Scientist: What surface does this 94-residue minibinder cover on its target, integration host factor subunit beta from an Omnitrophica bacterium?

The target sequence is: MTKKEIIEIISEQTNTKKSHSRAVVESVLDVFVDVLASEGRIEIRNFGVFKVKDTPARIGRNPVTKEVADVPARKIIQFKAGKTMKQIVNQGVTK

The starting binder is: GPPNEVTVRVPKSMRSFLARGFLEAFALFHPELLREVARENPGDDEAVYKELAAEFGIEVDDSDPEEIVFTYPRGSEASFLVKLGIRLARQLDQ

In silico complex, binder last:
């Protein structure tokens, strides 16, 4: 499912103009990125937690050239799903 | 302030758009809470959004003549709701 398809679904279900639904959806996604970049964490009740984690700098070797190179510190983004999301996703798996 | 709080400042000129922006953000993520608080504050969108903000630990300081100041816990749902509410208000201000 693409962003365009999500916008179309929301526009139809809420009976709102597609252009407004697009602006709202894009604002939500942009704010997710902005808050993760500036604050490193987002918690949403009954959904889950997004966290930015630091990966330390290290010395590595290029697997192709065999040259030693510095691997810089970098950040990764992790999502931990909440209990409700896990339960809903698993409803069709257990009896 | 405490090291785990965030402060965001917006121009006072945005005041007339902030209630609508925040109410849209709350409608998206907490529609039942919005309905409950709106029922208790009929026709007063400023009271509604400020009471909803307080539910998430968002302090709204509207006393300064030049700016409105939001203070909230870092990395909480409050930070997402404040940033989204302000962004939606700015779209209305165009």
């Amino acid at each position: 499912m693409t962003k365009k398809e999500i916008i179309e679904i929301i526009s139809e279900q809420t009976n709102t103009k597609k252009s407004h639904s697009r602006a709202v959806v894009e604002s939500v996604l942009d704010v997710f990125v902005d808050v993760l970049a500036s604050e490193g964490r987002i918690e949403i009740r009954n959904f889950g937690v997004f966290k930015v984690k630091d990966t330390p700098a290290r010395i590595g070797r290029n697997p192709v050239t065999k040259e030693v190179a510095d691997v810089p510190a970098r950040k990764i983004i992790q999502f931990k799903a909440g209990k409700t999301m896990k339960q809903i996703v698993n409803q069709g798996v257990t009896k | 302030g405490p090291p785990n709080e965030v402060t965001v400042r917006v121009p006072k000129s945005m005041r007339s758009f902030l209630a609508r922006g925040f109410l849209e953000a709350f409608a998206l993520f907490h529609p039942e809470l919005l309905r409950e608080v709106a029922r208790e504050n009929p026709g007063d969108d400023e009271a509604v959004y400020k009471e909803l903000a307080a539910e998430f630990g968002i302090e709204v300081d509207d006393s300064d003549p030049e700016e409105i100041v939001f203070t909230y816990p870092r990395g909480s749902e409050a930070s997402f709701l404040v940033k989204l509410g302000i962004r939606l208000a700015r779209q209305l201000d165009q």

Colleague: It covers a valine-rich helical face and the neighboring strand. Target Val24, Val28, Val31, Phe32, Val35 and Ile44 form a hydrophobic patch, bordered by Asp30, Asp34, Glu39 and Arg45. The binder mainly uses its first and fourth helices. All structures and binding effects here are computed, with no experimental test. Each step is compared with the reference, the best design so far.

Scientist: Does Ser79Lys + Leu84Ile + Leu88Val make it a weaker binder?

Colleague: Yes, far weaker in the prediction. In the reference, binder Ser79 hydrogen-bonds to target Glu39, while the two leucines cover target Val24, Ser27, Val28 and Val31. The variant has no reliable placement, so its contacts are unknown. Beta-branched residues may suit this helix poorly, but no edit can be singled out.

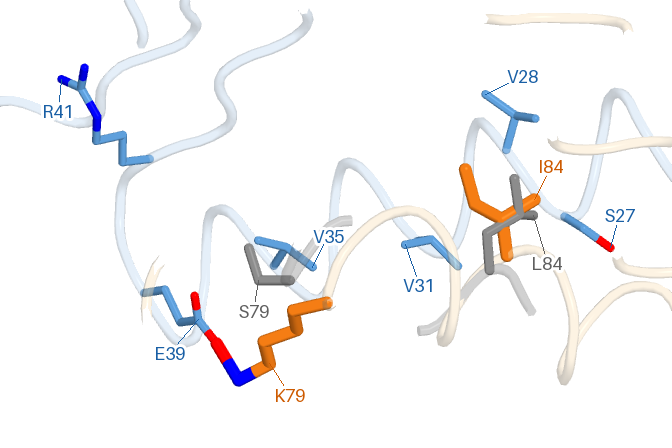
Binder Leu84Ile and Ser79Lys near target Val28, Val31 and Glu39, with old side chains gray, new ones orange and target residues blue. The close-ups each come from a single predicted structure, whose polar contacts are dashed; some don't hold up in repeat predictions, and the text doesn't count them.

Scientist: How would Gly75Tyr + Lys83Gly + Leu84Trp change engagement?

Colleague: Predicted engagement weakens greatly. Binder Gly75 normally makes backbone hydrogen bonds to target Glu39 and Arg41, Lys83 forms a salt bridge with target Asp34, and Leu84 sits on the valines. No dependable complex emerges; added bulk and the missing charge are both possible causes.

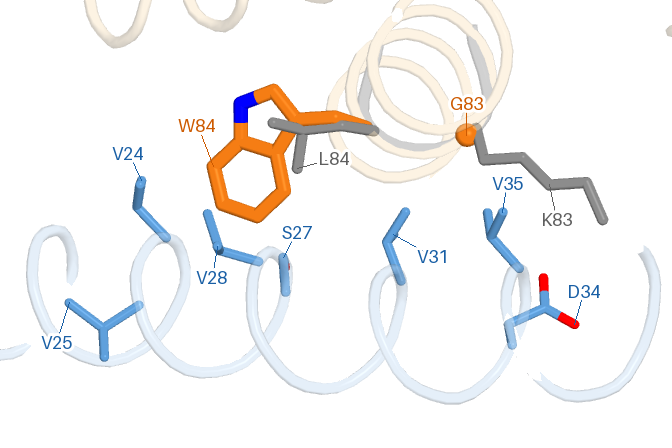
Binder Leu84Trp and Lys83Gly, laid onto the earlier pose, near target Val28, Val31 and Asp34.

Scientist: Does Tyr72Phe + Phe80Ala + Arg87Phe bind less or more avidly?

Colleague: Far less avidly, the prediction says, with no trustworthy pose. In the reference, binder Tyr72 grazes target Glu39, Phe80 covers target Val28, Val31 and Phe32, and Arg87 pairs with target Asp30. Removing hydrophobic bulk and a salt bridge together may be too costly.

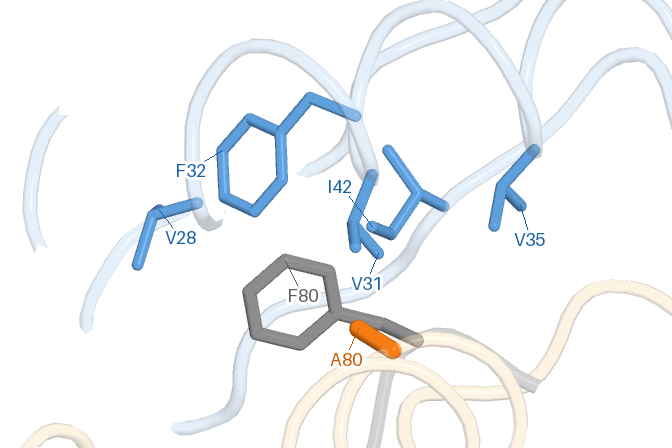
Binder Phe80Ala near target Val28, Val31 and Phe32.

Scientist: Is binding preserved with Phe17Arg?

Colleague: Yes, predicted binding is essentially preserved. Neither residue at this position in the binder's first helix keeps contact with the target, which probably explains the tolerance. The starting design remains the reference.

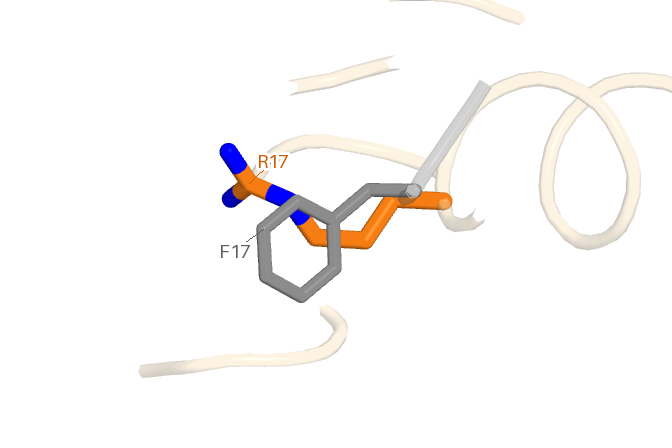
Binder Phe17Arg, with no target residue close enough to draw.

Scientist: Phe80Leu would impair recognition. True?

Colleague: Not true; predicted recognition improves. Binder Phe80 lies against target Val28, Val31 and Phe32, whereas leucine keeps Phe32 and reaches Ile44. Binder Ser79 also gains contact with target Val35. A smaller, flexible hydrophobic side chain seems to fit better between the target's helix and strand. This becomes the reference.

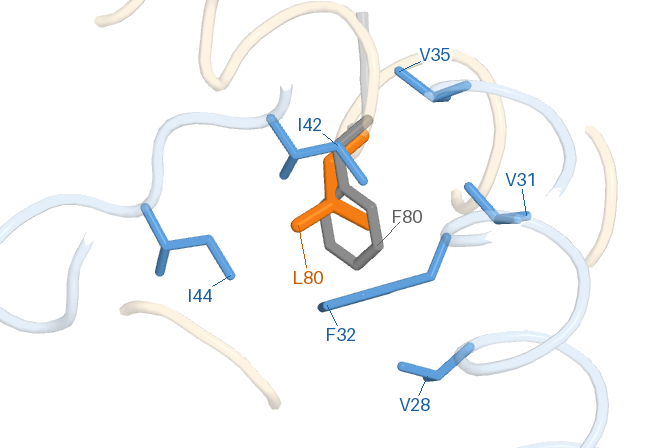
Binder Phe80Leu near target Val28, Val31, Phe32 and Ile44.

Scientist: What is the impact of Arg20Lys on binding strength?

Colleague: Computed strength is about the same. Binder position 20, in the first helix, keeps its charge and has no lasting target contact either way. The edit is not kept.

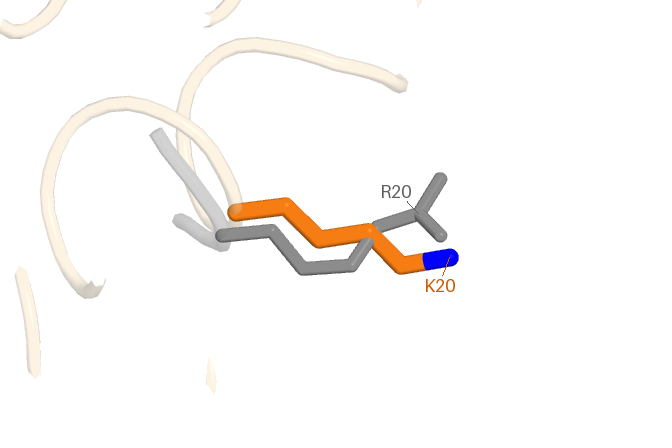
Binder Arg20Lys, with no target residue within drawing range.

Scientist: Does Arg87Lys weaken binding?

Colleague: No, predicted binding hardly changes. In the binder's fourth helix, lysine loses arginine's contact with target Val31 but retains Ser27 and the salt bridge to Asp30. Either positive side chain appears adequate, and arginine stays for this step.

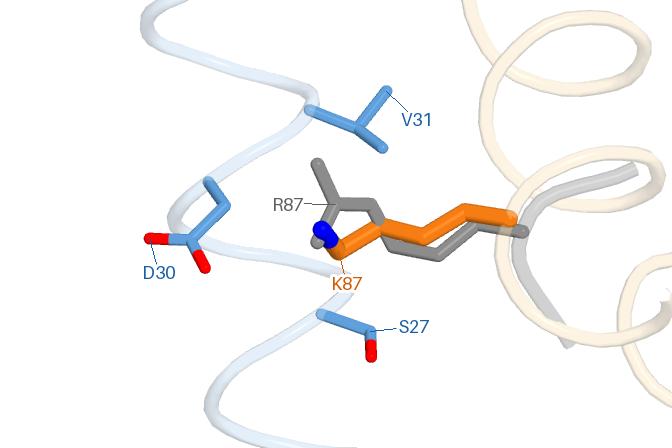
Binder Arg87Lys near target Ser27, Asp30 and Val31.

Scientist: How would Phe56Trp + Tyr72His + Ser79His change engagement?

Colleague: It weakens sharply in the model. Binder Trp56 still meets target Arg45, but His72 loses the faint contact with target Glu39. His79 rests against target Val35 and Glu39 without serine's hydrogen bond, and binder Gly75 loses its backbone bond to target Arg41. Crowding at 79 is plausible, though not isolated here.

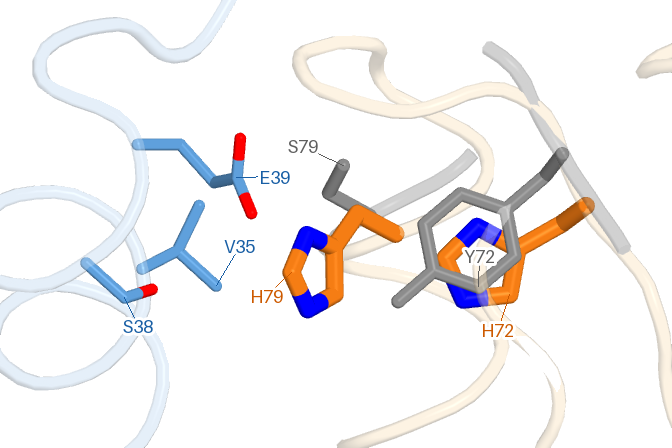
Binder Ser79His and Tyr72His near target Val35, Ser38 and Glu39.

Scientist: Does Ser79Trp alone bind less or more avidly?

Colleague: Much less avidly, as predicted. Tryptophan contacts target Val35 and Glu39, but serine's hydrogen bond to Glu39 is gone. The start of the binder's fourth helix may lie too close to the target for a large ring.

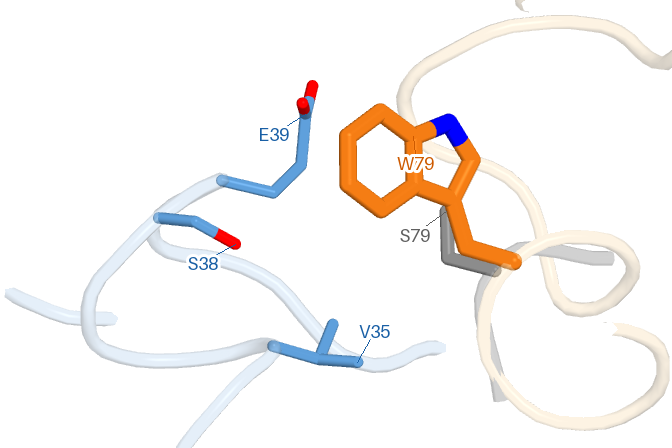
Binder Ser79Trp near target Val35, Ser38 and Glu39.

Scientist: Is binding preserved with Arg74Lys?

Colleague: Yes, the model puts it about level. Both side chains in this binder loop lie against target Glu39, offering a positive charge near an acid. The reference stands.

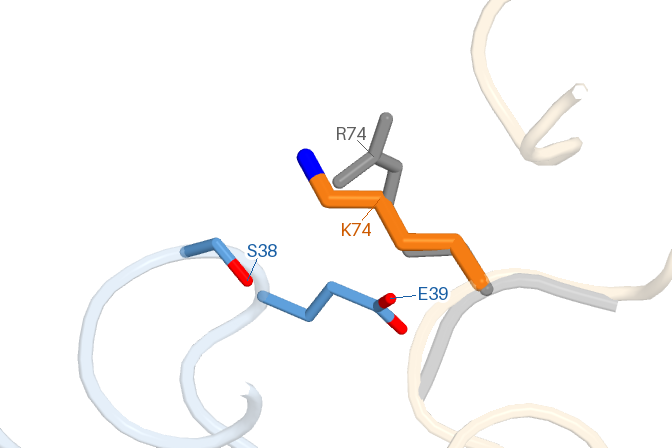
Binder Arg74Lys near target Ser38 and Glu39.

Scientist: Ser79Leu would impair recognition. True?

Colleague: True, predicted recognition suffers. Leucine touches target Val35 and Glu39, but Glu39 loses its hydrogen bonds to both binder position 79 and the Gly75 backbone. A new salt bridge from binder Arg74 to that glutamate apparently fails to compensate. Again, bulk seems unwelcome here.

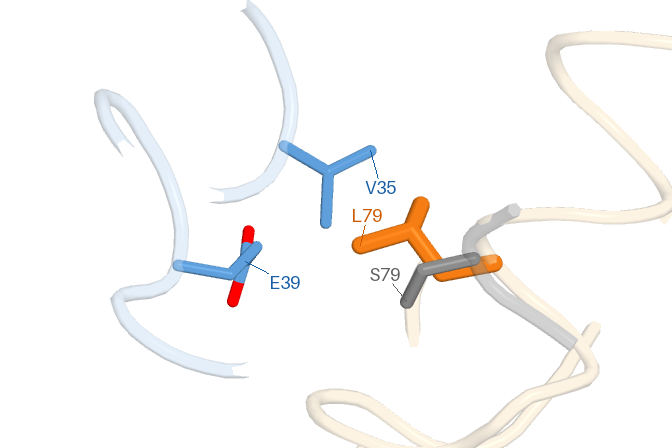
Binder Ser79Leu near target Val35 and Glu39.

Scientist: What does Phe56Leu do to binding strength?

Colleague: Expected strength is essentially unaffected. Phe56, in the binder's third helix, leans on target Arg45, and leucine gives up that contact. Binder Leu80 meanwhile picks up target Val31. The ring's contact seems dispensable, though the reference keeps it.

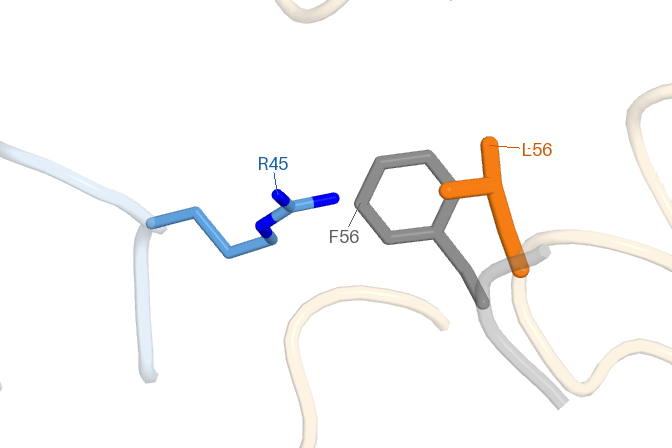
Binder Phe56Leu near target Arg45.

Scientist: Does Glu77Trp make a weaker binder?

Colleague: Yes, far weaker by prediction. Binder Glu77 lies along target Glu43, Ile44 and Arg45, with a backbone-to-backbone hydrogen bond to Glu43 and another bond to the Arg45 backbone. With tryptophan, no convincing pose is found. The bulky ring probably cannot fit this close polar arrangement.

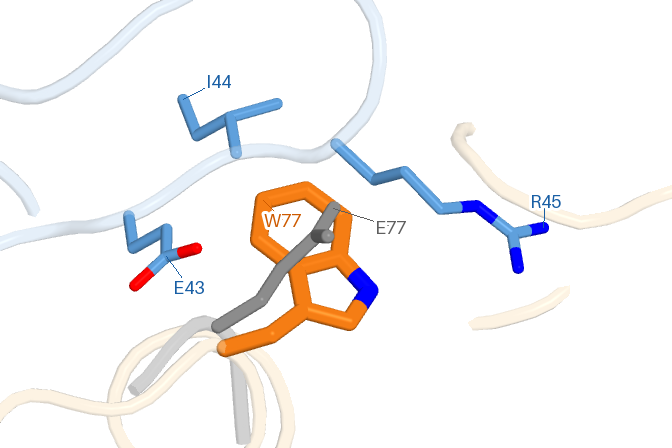
Binder Glu77Trp near target Glu43, Ile44 and Arg45.

Scientist: How would Val48Ala + Ser79Gly + Arg87Lys change engagement?

Colleague: Modeled engagement strengthens, and all three edits enter the reference. Binder position 48 has no persistent target contact before or after. Gly79 gives up serine's hydrogen bond and only brushes target Val35 and Glu39, while binder Tyr72 settles against Glu39. Lys87 keeps the bridge to target Asp30. Extra room at 79 would fit the earlier results, and Arg87Lys alone is neutral, but the gain belongs to the combination.

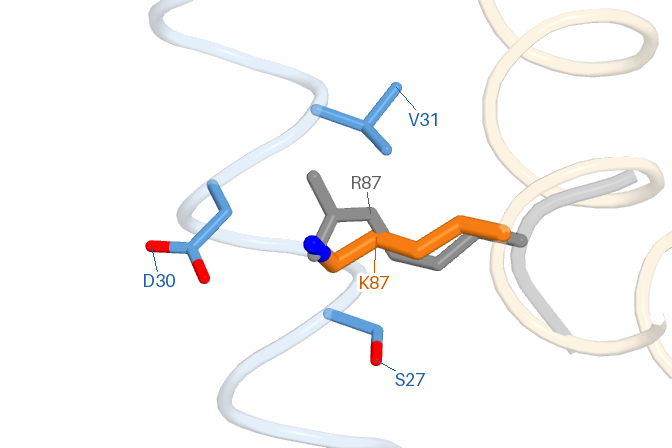
Binder Arg87Lys near target Ser27, Asp30 and Val31.

Scientist: Does Val6Ile + Gly79Ala + Lys87His bind less or more avidly?

Colleague: Far less avidly in the prediction. Binder Ile6 touches target Glu39 less than valine does, and Ala79, like glycine, makes only slight contact. His87 hydrogen-bonds to target Ser27 but loses the Asp30 salt bridge. The binder's loop also loses hydrogen bonds to target Ser38 and Glu39. Any of these changes could contribute.

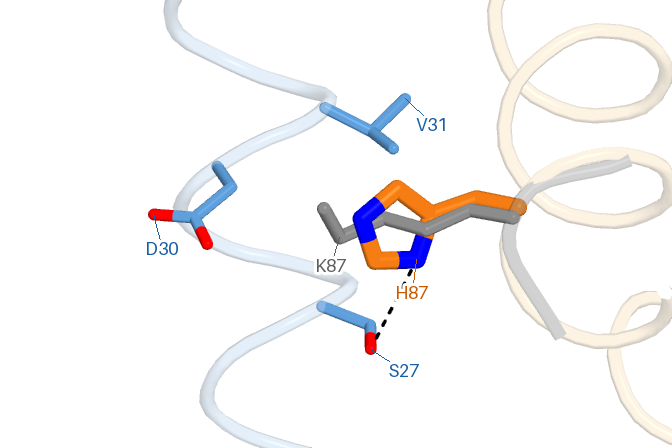
Binder Lys87His near target Ser27, Asp30 and Val31.

Scientist: Is binding preserved with Arg74Lys + Lys83Arg + Lys87Arg?

Colleague: Yes, computed binding is much the same. Binder Lys74 trades a hydrogen bond to the target's Ser38 backbone for contact with Glu39. The salt bridge from binder position 83 moves from target Asp34 to Glu39, and that from 87 moves from Asp30 to Asp34. This acidic border seems to accept several pairings. None of these edits is kept.

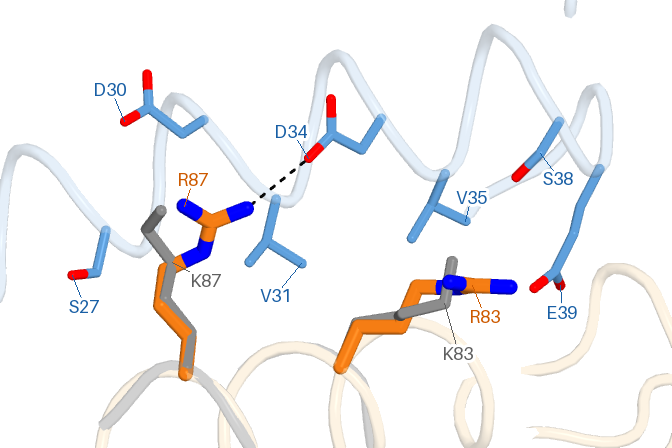
Binder Lys87Arg and Lys83Arg near target Asp30, Asp34 and Glu39.

Scientist: Phe56Asp + Arg74Ser + Lys87Leu would impair recognition. True?

Colleague: True, according to the prediction. Binder Asp56 gains a salt bridge to target Arg45, but Ser74 loses the bond to target Ser38, and Leu87 keeps only target Ser27, giving up Asp30 and Val31. Removing two positive charges beside the acidic border may outweigh the new pair, although the edits are not separated.

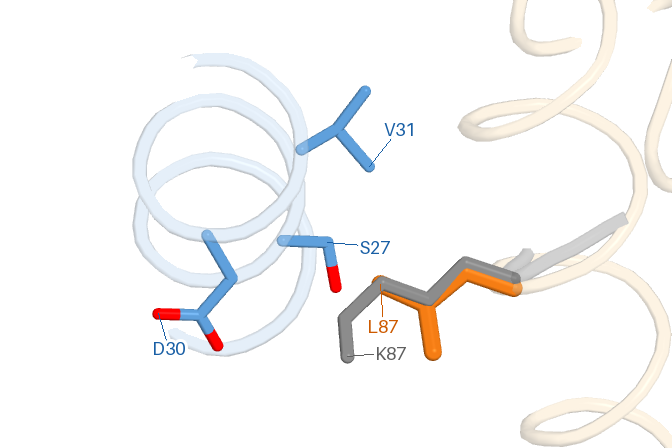
Binder Lys87Leu near target Ser27, Asp30 and Val31.

Scientist: What is the impact of Leu28Gln?

Colleague: Predicted strength is about unchanged. Leucine and glutamine at this position in the binder's first helix both touch target Val24. That a polar residue does as well suggests leucine contributes little there. The reference is unchanged.

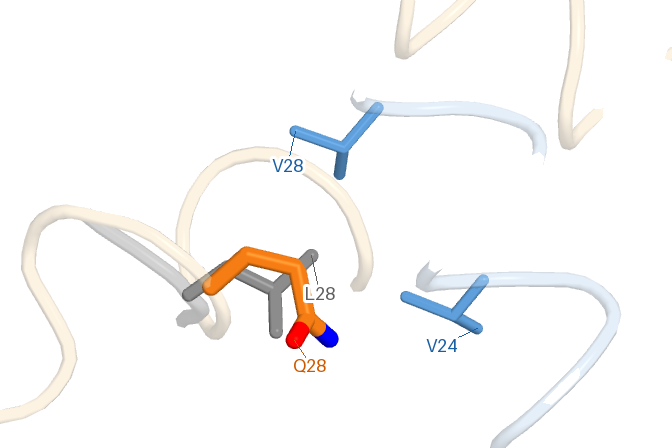
Binder Leu28Gln near target Val24 and Val28.

Scientist: Does Leu28Phe make a weaker binder?

Colleague: No, a stronger one in the prediction, and it is kept. The ring retains target Val24 and adds Ile10 and Val28. Binder Glu24 also gains packing against target His20 and Val24, and binder Phe29 against target Val28. Phenylalanine seems to fill hydrophobic space that leucine and glutamine leave open.

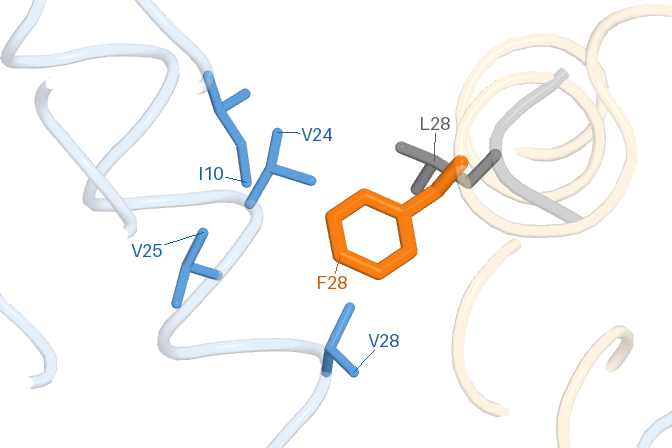
Binder Leu28Phe near target Ile10, Val24 and Val28.

Scientist: Which design is best overall?

Colleague: That last one, carrying Leu28Phe + Val48Ala + Ser79Gly + Phe80Leu + Arg87Lys. It is predicted to bind far better than the start, with a confidently modeled interface.

Its sequence is: GPPNEVTVRVPKSMRSFLARGFLEAFAFFHPELLREVARENPGDDEAAYKELAAEFGIEVDDSDPEEIVFTYPRGSEAGLLVKLGIKLARQLDQ

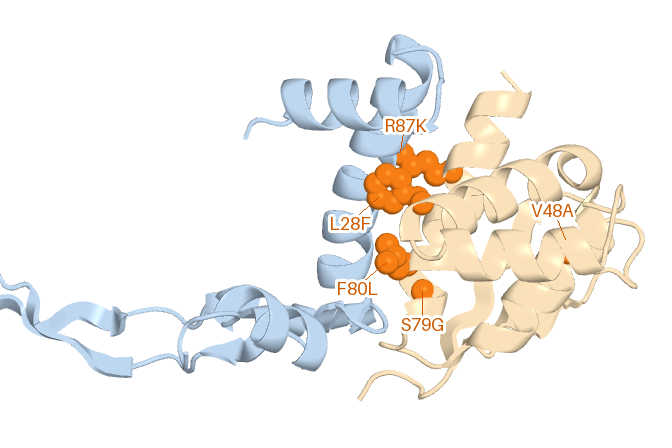
The final complex, with the target pale blue, the binder pale orange and side chains that differ from the start as orange spheres.

Scientist: So what does this target want from a binder?

Colleague: The predictions favor a fitted hydrophobic center: an aromatic ring at binder position 28 reaching target Ile10, Val24 and Val28, and leucine at 80 against target Phe32, Ile42 and Ile44. Binder Phe29, Leu84 and Leu88 complete that cover, though none is varied alone.

At the border, they favor lysine or arginine at binder 83 and 87, facing the target's acids, and retaining binder Gly75 and Glu77, which hydrogen-bond to target Glu39, Arg41 and the Arg45 backbone. Binder 79 does best very small, with glycine in the best design and serine workable.

They disfavor bulk at binder 79 and tryptophan at 77. Every combination that removes lysine or arginine from 83 or 87 without supplying the other also fares worse, although other edits may share the blame.